The target is an RNA polymerase alpha subunit C-terminal domain-containing protein from Paenibacillus.

Target sequence: MMMSDVSVFQPLKTNFSISSECLGKDITFLLEISGPDYDEGATLKLVNTLRRNGFSTIEDVVSVSAKRIQLLKWIGDKSFTQLLVLLKKAERN

Starting nanobody, numbered sequentially along the chain: EVQLVESGGGLVQAGGSLRLSCAASGFTVSSNVMTWYRQAPGKEREWVAAITRRGNTNYADSVKGRFTISRDNSKNTVYLQMNSLKPEDTAVYYCNVFLFDSSGRGSDYWGQGTQVTVSS

Backbone model:
């Protein structure tokens, strides 16, 4: 998922077809779907950063805009890009 | 076949402790993120704790400092040590794993649950 493909001002959920079941999952779900091929350390850092910023569920994360996520404390470009990749992977579930 | 079997629940007085076990078969515990959830009567299922493939742990705020998730890879088993139990911890506790099939489709697998009842 490239940044240019995501609406900056619309909630992230307008860019993804994530099921109601997945929306209710804790943000640790991002760790579950990342699998052994992804850097677990980086994914854990992303999860911890989102929780520190008050996000607990997948629904919490996707209910705000890309711009809002990019302005969170301790979120960097790499972490944001990783979030988009994982949200795209979550659609397959 | 994937199976998760929880055990170790029971009745305990407030302030007491219990250790839950989740015996897994059909997949390797250490190769997956393993999770405990709980569900109280009339409430939605609530995430409690997770242990990552590398062994890092994460907890819901309501249990942090009181509950400890761990695993024994030689027994393919995950544990939840619950200390300083409160009546609010009364629930059915479920072990969970999310696994991908050969087509890349993922599914949740749940155990049958084990009842924990904390009396005041």
């Amino acid at each position: 998922m490239m940044m240019s493909d995501v609406s900056v001002f619309q909630p992230l959920k307008t860019n993804f077809s994530i099921s109601s079941e997945c929306l209710g999952k804790d943000i640790t779900f991002l760790l579950e779907i990342s699998g052994p091929d992804y850097d677990e350390g980086a994914t854990l850092k992303l999860v911890n950063t989102l929780r520190r910023n008050g996000f607990s569920t997948i629904e919490d994360v996707v209910s705000v805009s890309a711009k809002r996520i990019q302005l969170l404390k301790w979120i960097g470009d790499k972490s944001f890009t990783q979030l988009l990749v994982l949200l795209k992977k979550a659609e397959r579930n | 076949e994937v199976q998760l079997v929880e055990s170790g629940g029971g009745l305990v007085q407030a302030g007491g402790s219990l250790r839950l076990s989740c015996a897994a078969s059909g997949f390797t515990v250490s190769s997956n993120v393993m999770t405990w959830y709980r569900q109280a009567p009339g409430k939605e299922r609530e995430w409690v704790a997770a242990i990552t493939r590398r062994g890092n742990t994460n907890y819901a705020d309501s249990v942090k400092g009181r509950f400890t998730i761990s695993r024994d890879n030689s027994k393919n088993t995950v544990y939840l040590q619950m200390n300083s139990l409160k009546p609010e911890d009364t629930a059915v506790y479920y072990c969970n794993v999310f696994l991908f099939d050969s087509s890349g489709r993922g599914s949740d697998y749940w155990g049958q649950g084990t009842q924990v009842t904390v009396s005041s």

All structures and binding effects described here are computed predictions, not measurements.

## Design 1: F98L and G106Q

Q: In the binder's CDR3, Phe98 packs against target Phe29, Glu32, Ile33 and Asn93, and the Gly106 backbone hydrogen-bonds to Asn93. What do F98L and G106Q together do to affinity?

A: They lower predicted affinity, so the starting design remains the running best. No reliable binding pose emerges. Leucine may cover the patch less well than a ring, but either swap could be responsible.

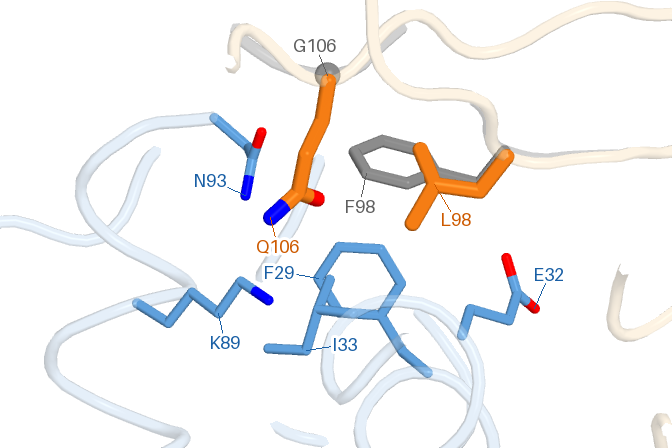
F98L and G106Q near target Phe29, Glu32, Ile33 and Asn93, with old side chains gray, new ones orange and target residues blue. Dashes in these pictures mark polar contacts in a single prediction; the text follows the consensus of the predictions, so the two can differ.

## Design 2: D108Q

Q: Binder Asp108, in CDR3, forms a salt bridge with target Lys25 but lies near the like charges of Glu21 and Glu32. Up, down or flat: binding after D108Q?

A: Down, by prediction, with no dependable pose. Glutamine removes both the attraction and the repulsion, and its extra length may fit poorly among these charged residues.

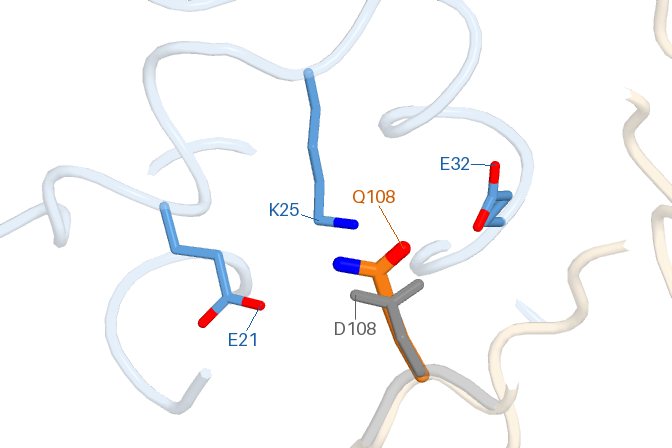
D108Q beside target Glu21, Lys25 and Glu32.

## Design 3: R53N

Q: Binder Arg53, in CDR2, packs on target Gly35 and hydrogen-bonds to its backbone. It also holds Glu40 through a salt bridge and its own backbone. Which binds more strongly, R53N or the running best?

A: The running best is predicted to. The variant's placement is uncertain, but asparagine plausibly lacks the reach and charge for arginine's side-chain contacts.

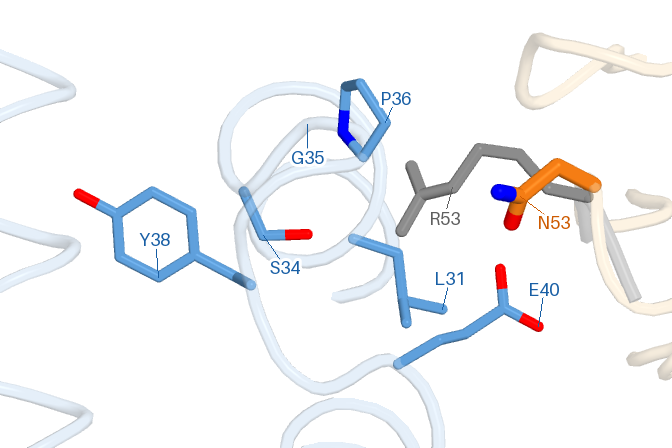
R53N near target Gly35, Pro36 and Glu40.

## Design 4: T35S and G106T

Q: Binder Thr35, in CDR1, hydrogen-bonds to target Glu32, while the Gly106 backbone bonds to Asn93. If T35S and G106T were the only differences from the running best, would binding stay the same?

A: No, it is expected to decrease, and the complex cannot be modelled with confidence. Serine keeps the hydroxyl, whereas branched threonine restricts a formerly flexible backbone. That makes G106T a suspect, though it is not isolated.

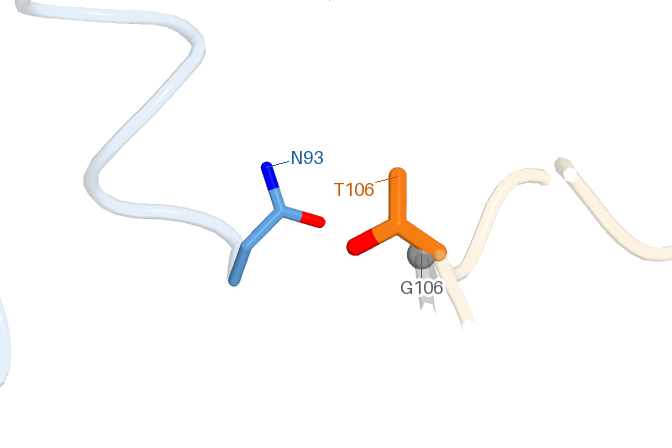
G106T beside target Asn93.

## Design 5: R53I and S103G

Q: Binder Arg53 engages target Gly35 and Glu40, while Ser103 in CDR3 has no steady contact. Can I order R53I with S103G without worrying about losing binding?

A: No, predicted binding drops, and no clear pose is found. Isoleucine's side chain can form neither a salt bridge nor a hydrogen bond. Glycine might also loosen CDR3.

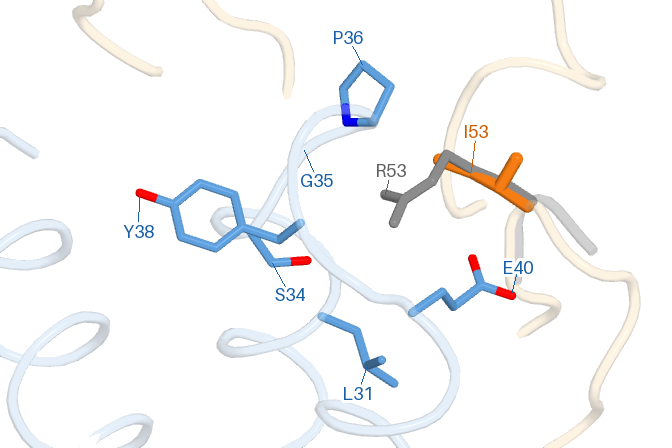
R53I near target Gly35, Pro36 and Glu40.

## Design 6: R54H and G104D

Q: Binder Arg54, in CDR2, packs against target Glu40 and bonds to it through the binder's backbone. Gly104 in CDR3 makes no lasting contact. Tell me what R54H with G104D does to affinity.

A: The pair lowers computed affinity and leaves the pose unresolved. Both swaps make the binder less positive, which may matter near acidic Glu40, but their effects are not separated here.

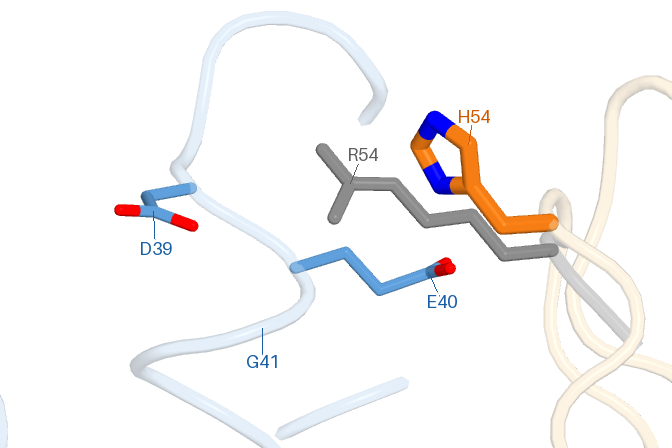
R54H beside target Asp39, Glu40 and Gly41.

## Design 7: S103L and G104F

Q: Neither Ser103 nor Gly104 of the binder touches the target consistently. Does binding go up, go down or stay flat after S103L and G104F?

A: It goes down in the model, with no trustworthy pose. Lost contacts cannot explain this. Perhaps the bulky hydrophobic side chains alter the shape of CDR3.

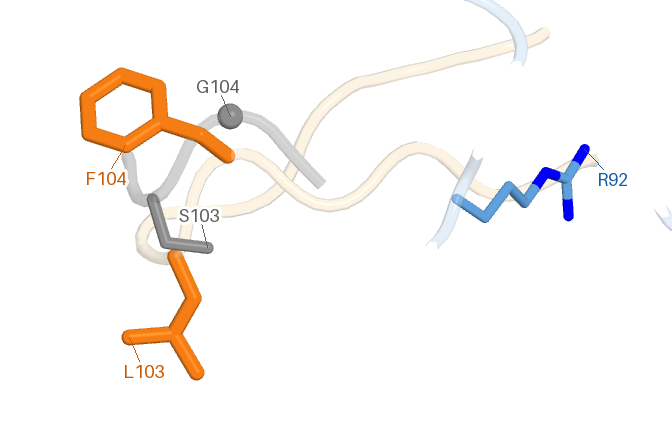
S103L and G104F with target Arg92.

## Design 8: F98L and D108N

Q: Binder Phe98 lies against target Phe29, Glu32, Ile33 and Asn93, and Asp108 pairs with Lys25. Rank F98L with D108N against the running best: which binds more strongly?

A: The running best, by prediction, and the variant has no settled placement. Asparagine keeps aspartate's size without its charge, but its effect is tangled with the loss of the ring. Both designs carrying Leu98 fare worse, hinting that leucine suits this patch poorly.

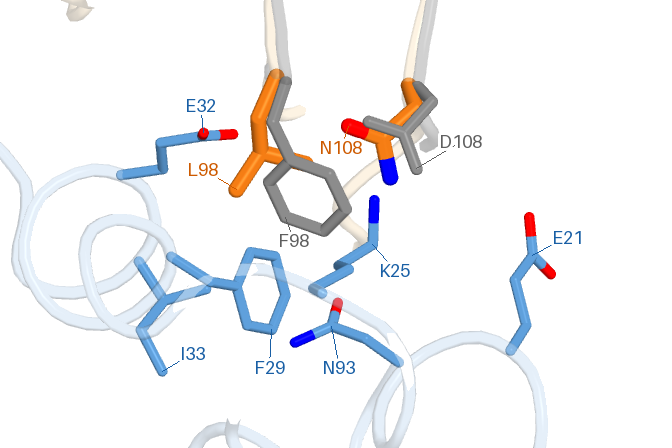
F98L and D108N near target Glu21, Lys25, Phe29, Glu32 and Ile33.

## Design 9: R54H

Q: Binder Arg54 rests on target Glu40 and makes a backbone hydrogen bond to it. If R54H were the only change, would binding remain the same?

A: No, modelled binding decreases even without G104D, and the pose is again uncertain. Histidine could keep the backbone bond, so arginine's long, positive side chain probably contributes something of its own.

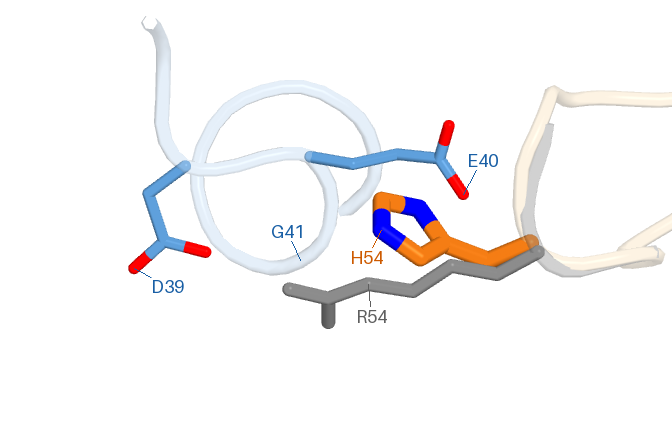
R54H near target Asp39, Glu40 and Gly41.

## Design 10: N56D

Q: Binder Asn56, in CDR2, packs against target Leu44. Can I order N56D without risking binding?

A: No, binding is predicted to fall, and no convincing pose appears. The shape hardly changes, so charge is the likely cause: aspartate puts a carboxylate beside hydrophobic Leu44 and near acidic Glu40.

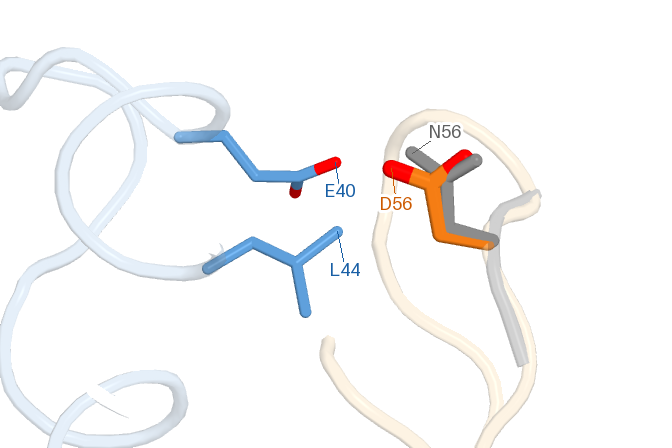
N56D beside target Glu40 and Leu44.

## Design 11: R53T and G104E

Q: Binder Arg53 reaches target Gly35 and Glu40, whereas Gly104 has no regular partner. What do R53T and G104E do to affinity?

A: They reduce predicted affinity, without a credible pose. Threonine, like asparagine and isoleucine, is short and uncharged, which may again cost arginine's contacts. The new glutamate could contribute too.

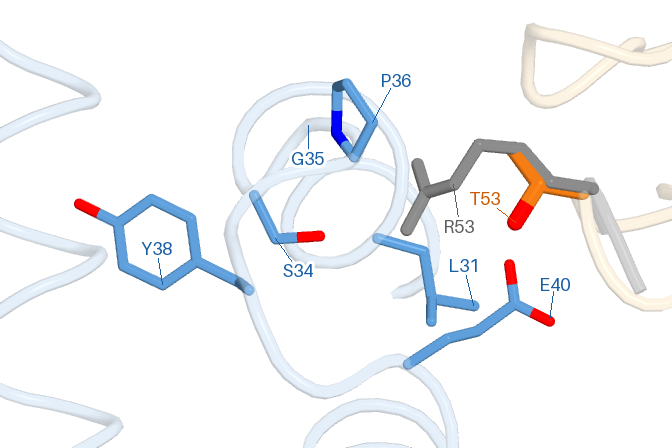
R53T near target Gly35, Pro36 and Glu40.

## Design 12: T52H

Q: Binder Thr52, in CDR2, both packs on and hydrogen-bonds to target Glu40. Up, down or flat after T52H?

A: Computed binding is down, and the binder cannot be placed reliably. Histidine can donate a hydrogen bond, but its ring may be too large for a spot where a small hydroxyl already reaches Glu40.

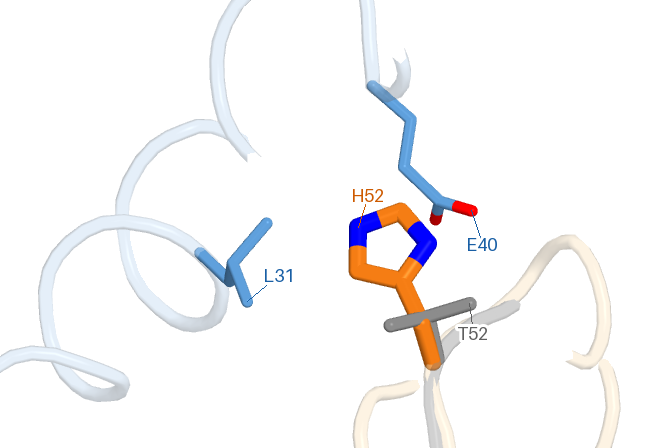
T52H beside target Leu31 and Glu40.

## Design 13: G106Q

Q: The backbone of binder Gly106 hydrogen-bonds to target Asn93. Which binds more strongly, G106Q alone or the running best?

A: The running best is expected to, and the variant yields no firm pose. This swap is thus unfavorable even without F98L. A side chain here may crowd the interface or disfavor a backbone shape that glycine allows.

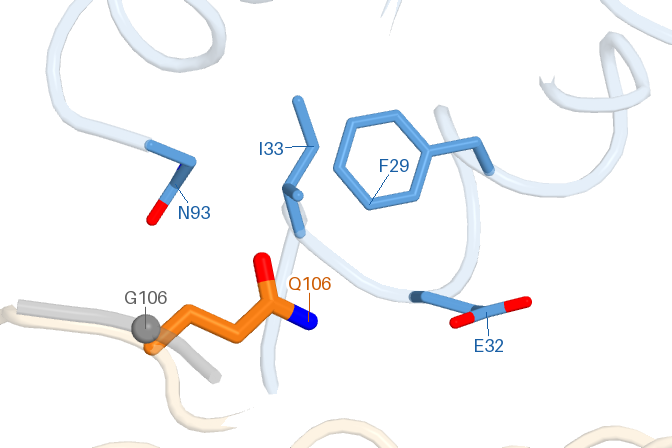
G106Q near target Phe29, Glu32, Ile33 and Asn93.

## Design 14: F98M

Q: Binder Phe98 covers target Phe29, Glu32, Ile33 and Asn93. With F98M as the only difference, would binding stay the same?

A: No, it is predicted to weaken, with the pose left in doubt. Methionine is hydrophobic but flexible and lacks a flat face. Taken with the leucine designs, this suggests that the patch prefers an aromatic ring.

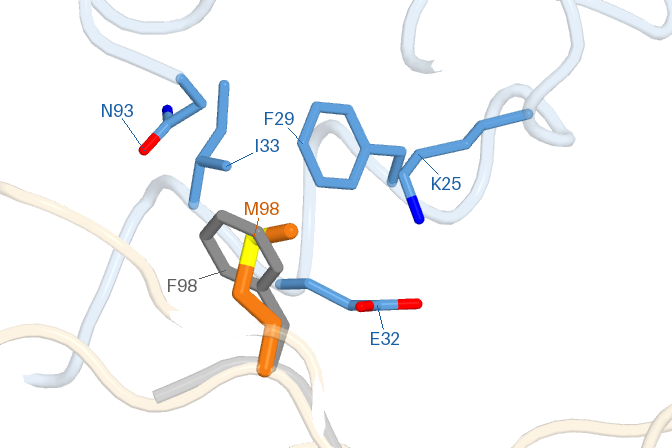
F98M near target Phe29, Glu32, Ile33 and Asn93.

## Design 15: R53Y and G106L

Q: Binder Arg53 contacts target Gly35 and Glu40, and the Gly106 backbone meets Asn93. Can I order R53Y with G106L and count on keeping binding?

A: No, modelled binding drops, and no pose is well supported. Tyrosine has length but no positive charge, and leucine puts bulk in place of glycine. Either could account for the loss.

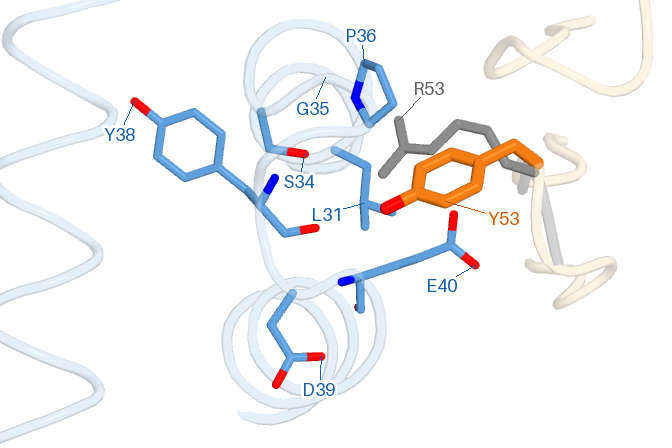
R53Y near target Gly35, Pro36 and Glu40.

## Design 16: F98Y and D108S

Q: Binder Phe98 packs on target Phe29, Glu32, Ile33 and Asn93. Asp108 pairs with Lys25 while lying close to Glu21 and Glu32. Tell me what F98Y with D108S does to affinity.

A: The pair raises predicted affinity, and this becomes the running best. Tyr98 keeps the ring's packing and adds a hydrogen bond to Asn93, while Ser108 makes no steady contact. Binder Tyr37 gains a hydrogen bond to target Glu32 as Thr35 trades its own for packing. Binder Arg53 now packs on target Glu40, and binder Trp47 loses its hydrogen bond to target Thr28.

The salt bridge to Lys25 is evidently dispensable here. Serine may relieve repulsion without glutamine's bulk, and tyrosine's hydroxyl may help, but neither swap can be credited alone.

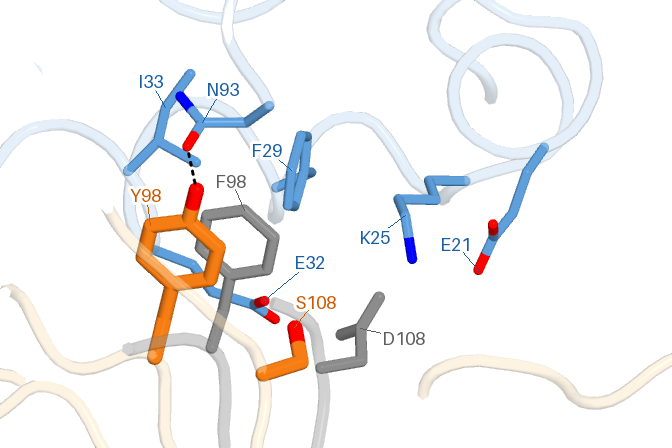
F98Y and D108S near target Glu21, Lys25, Phe29, Glu32, Ile33 and Asn93.

## Design 17: R54G and Y98F

Q: In the running best, binder Arg54 makes a backbone hydrogen bond to target Glu40. Tyr98 packs on Phe29, Glu32, Ile33 and Asn93 and hydrogen-bonds to the last. Up, down or flat after R54G and Y98F?

A: Far down, by prediction, with no reliable pose, so neither swap is kept. Glycine removes a positive side chain and may loosen CDR2, while phenylalanine gives up the hydroxyl. Their shares of the loss are unknown.

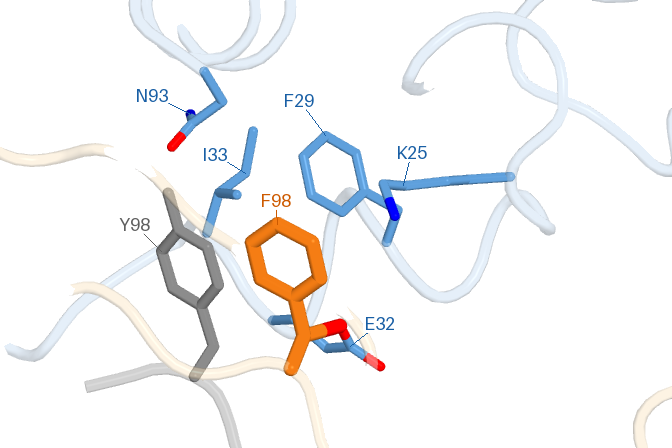
Y98F near target Phe29, Glu32, Ile33 and Asn93.

## Design 18: F100M

Q: Binder Phe100, in CDR3, packs against target Ile33, Gly35 and Lys89. Rank F100M against the running best: which binds more strongly?

A: The variant is predicted to be far stronger and becomes the running best. Met100 touches only Ile33, so its own contacts do not explain the gain. Elsewhere, binder Arg53 stops packing on target Glu40 and gains hydrogen bonds to the backbones of Leu31 and Glu32. Binder Asn56 gains one to target Glu40, while binder Thr35 and Tyr37 lose their contacts with target Glu32. A slimmer, flexible side chain may let CDR2 settle more favorably.

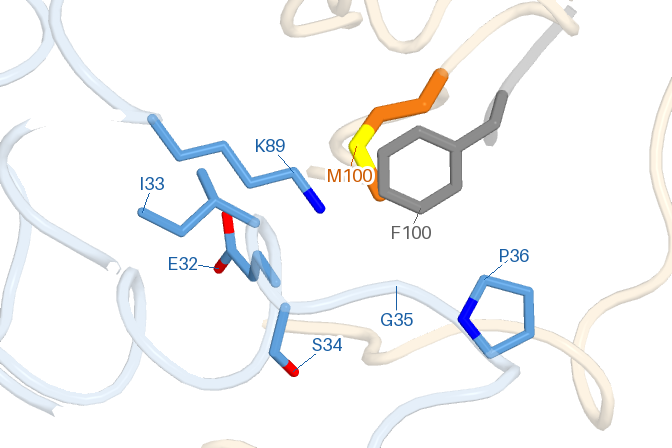
F100M near target Ile33, Gly35 and Lys89.

## Design 19: N58L

Q: Binder Asn58, in CDR2, hydrogen-bonds to target Asn48 and Arg51 in the starting design. In the running best it only grazes them, along with Thr28 and Leu44. If N58L were the only difference, would binding remain the same?

A: No, computed binding increases greatly, and the swap is kept. Leu58 packs against target Leu44. The likely benefit is that a poorly engaged polar group gives way to a hydrophobic contact.

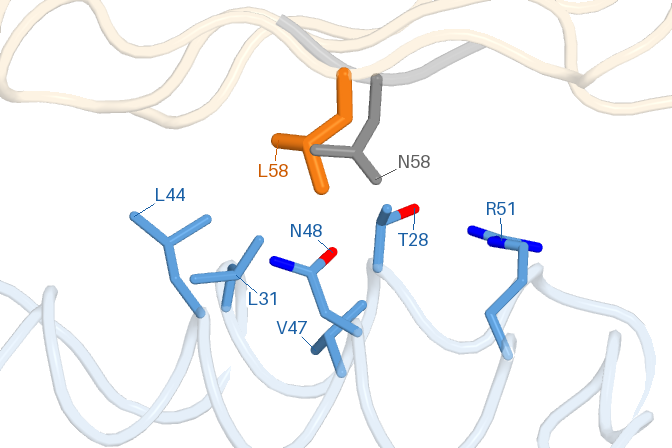
N58L near target Thr28, Leu44, Asn48 and Arg51.

## The overall best

Design 19 is the overall best, carrying N58L, F98Y, F100M and D108S. It is predicted to bind far better than the start, with a confidently modelled interface.

Final sequence: EVQLVESGGGLVQAGGSLRLSCAASGFTVSSNVMTWYRQAPGKEREWVAAITRRGNTLYADSVKGRFTISRDNSKNTVYLQMNSLKPEDTAVYYCNVYLMDSSGRGSSYWGQGTQVTVSS

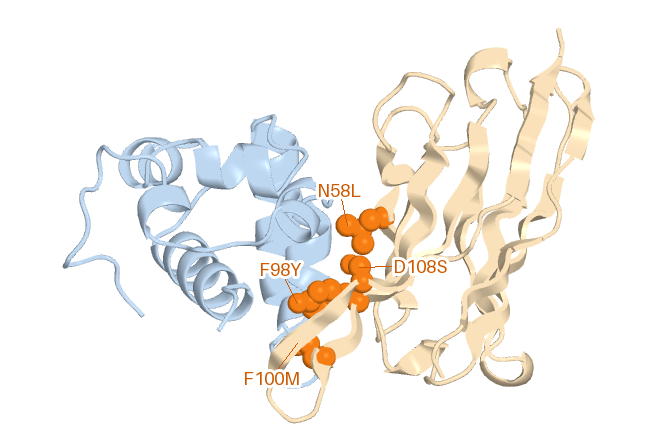
The whole final complex, with the target pale blue, the binder pale orange and side chains that differ from the start as orange spheres.

## What this target wants

The predictions favor a CDR2 that surrounds target Glu40, with small Thr52 and neutral Asn56 hydrogen-bonding to it and Arg54 adding packing and a backbone bond. Binder Arg53 does better than every replacement tried, although only asparagine is tested alone. In the final model it bonds to the backbones of target Leu31 and Glu32 and packs on Gly35 and Pro36, without its original salt bridge. Binder position 58 favors leucine against target Leu44.

In CDR3, the predictions favor an aromatic ring at 98 over target Phe29, Glu32 and Ile33, and methionine over phenylalanine at 100. Tyr98's hydrogen bond to target Asn93 is absent from the final model, so packing is its more consistent role. Small, neutral Ser108, introduced together with Tyr98, ends up hydrogen-bonding to target Glu21 and Lys25. Binder Val33, Tyr37, Trp47 and Asn96 complete the interface but are never varied.

The predictions argue against removing either CDR2 arginine, or placing histidine at binder position 52, aspartate at 56, a non-aromatic side chain at 98 or glutamine at 108. They also favor keeping Gly106 and avoiding paired bulky residues at 103 and 104.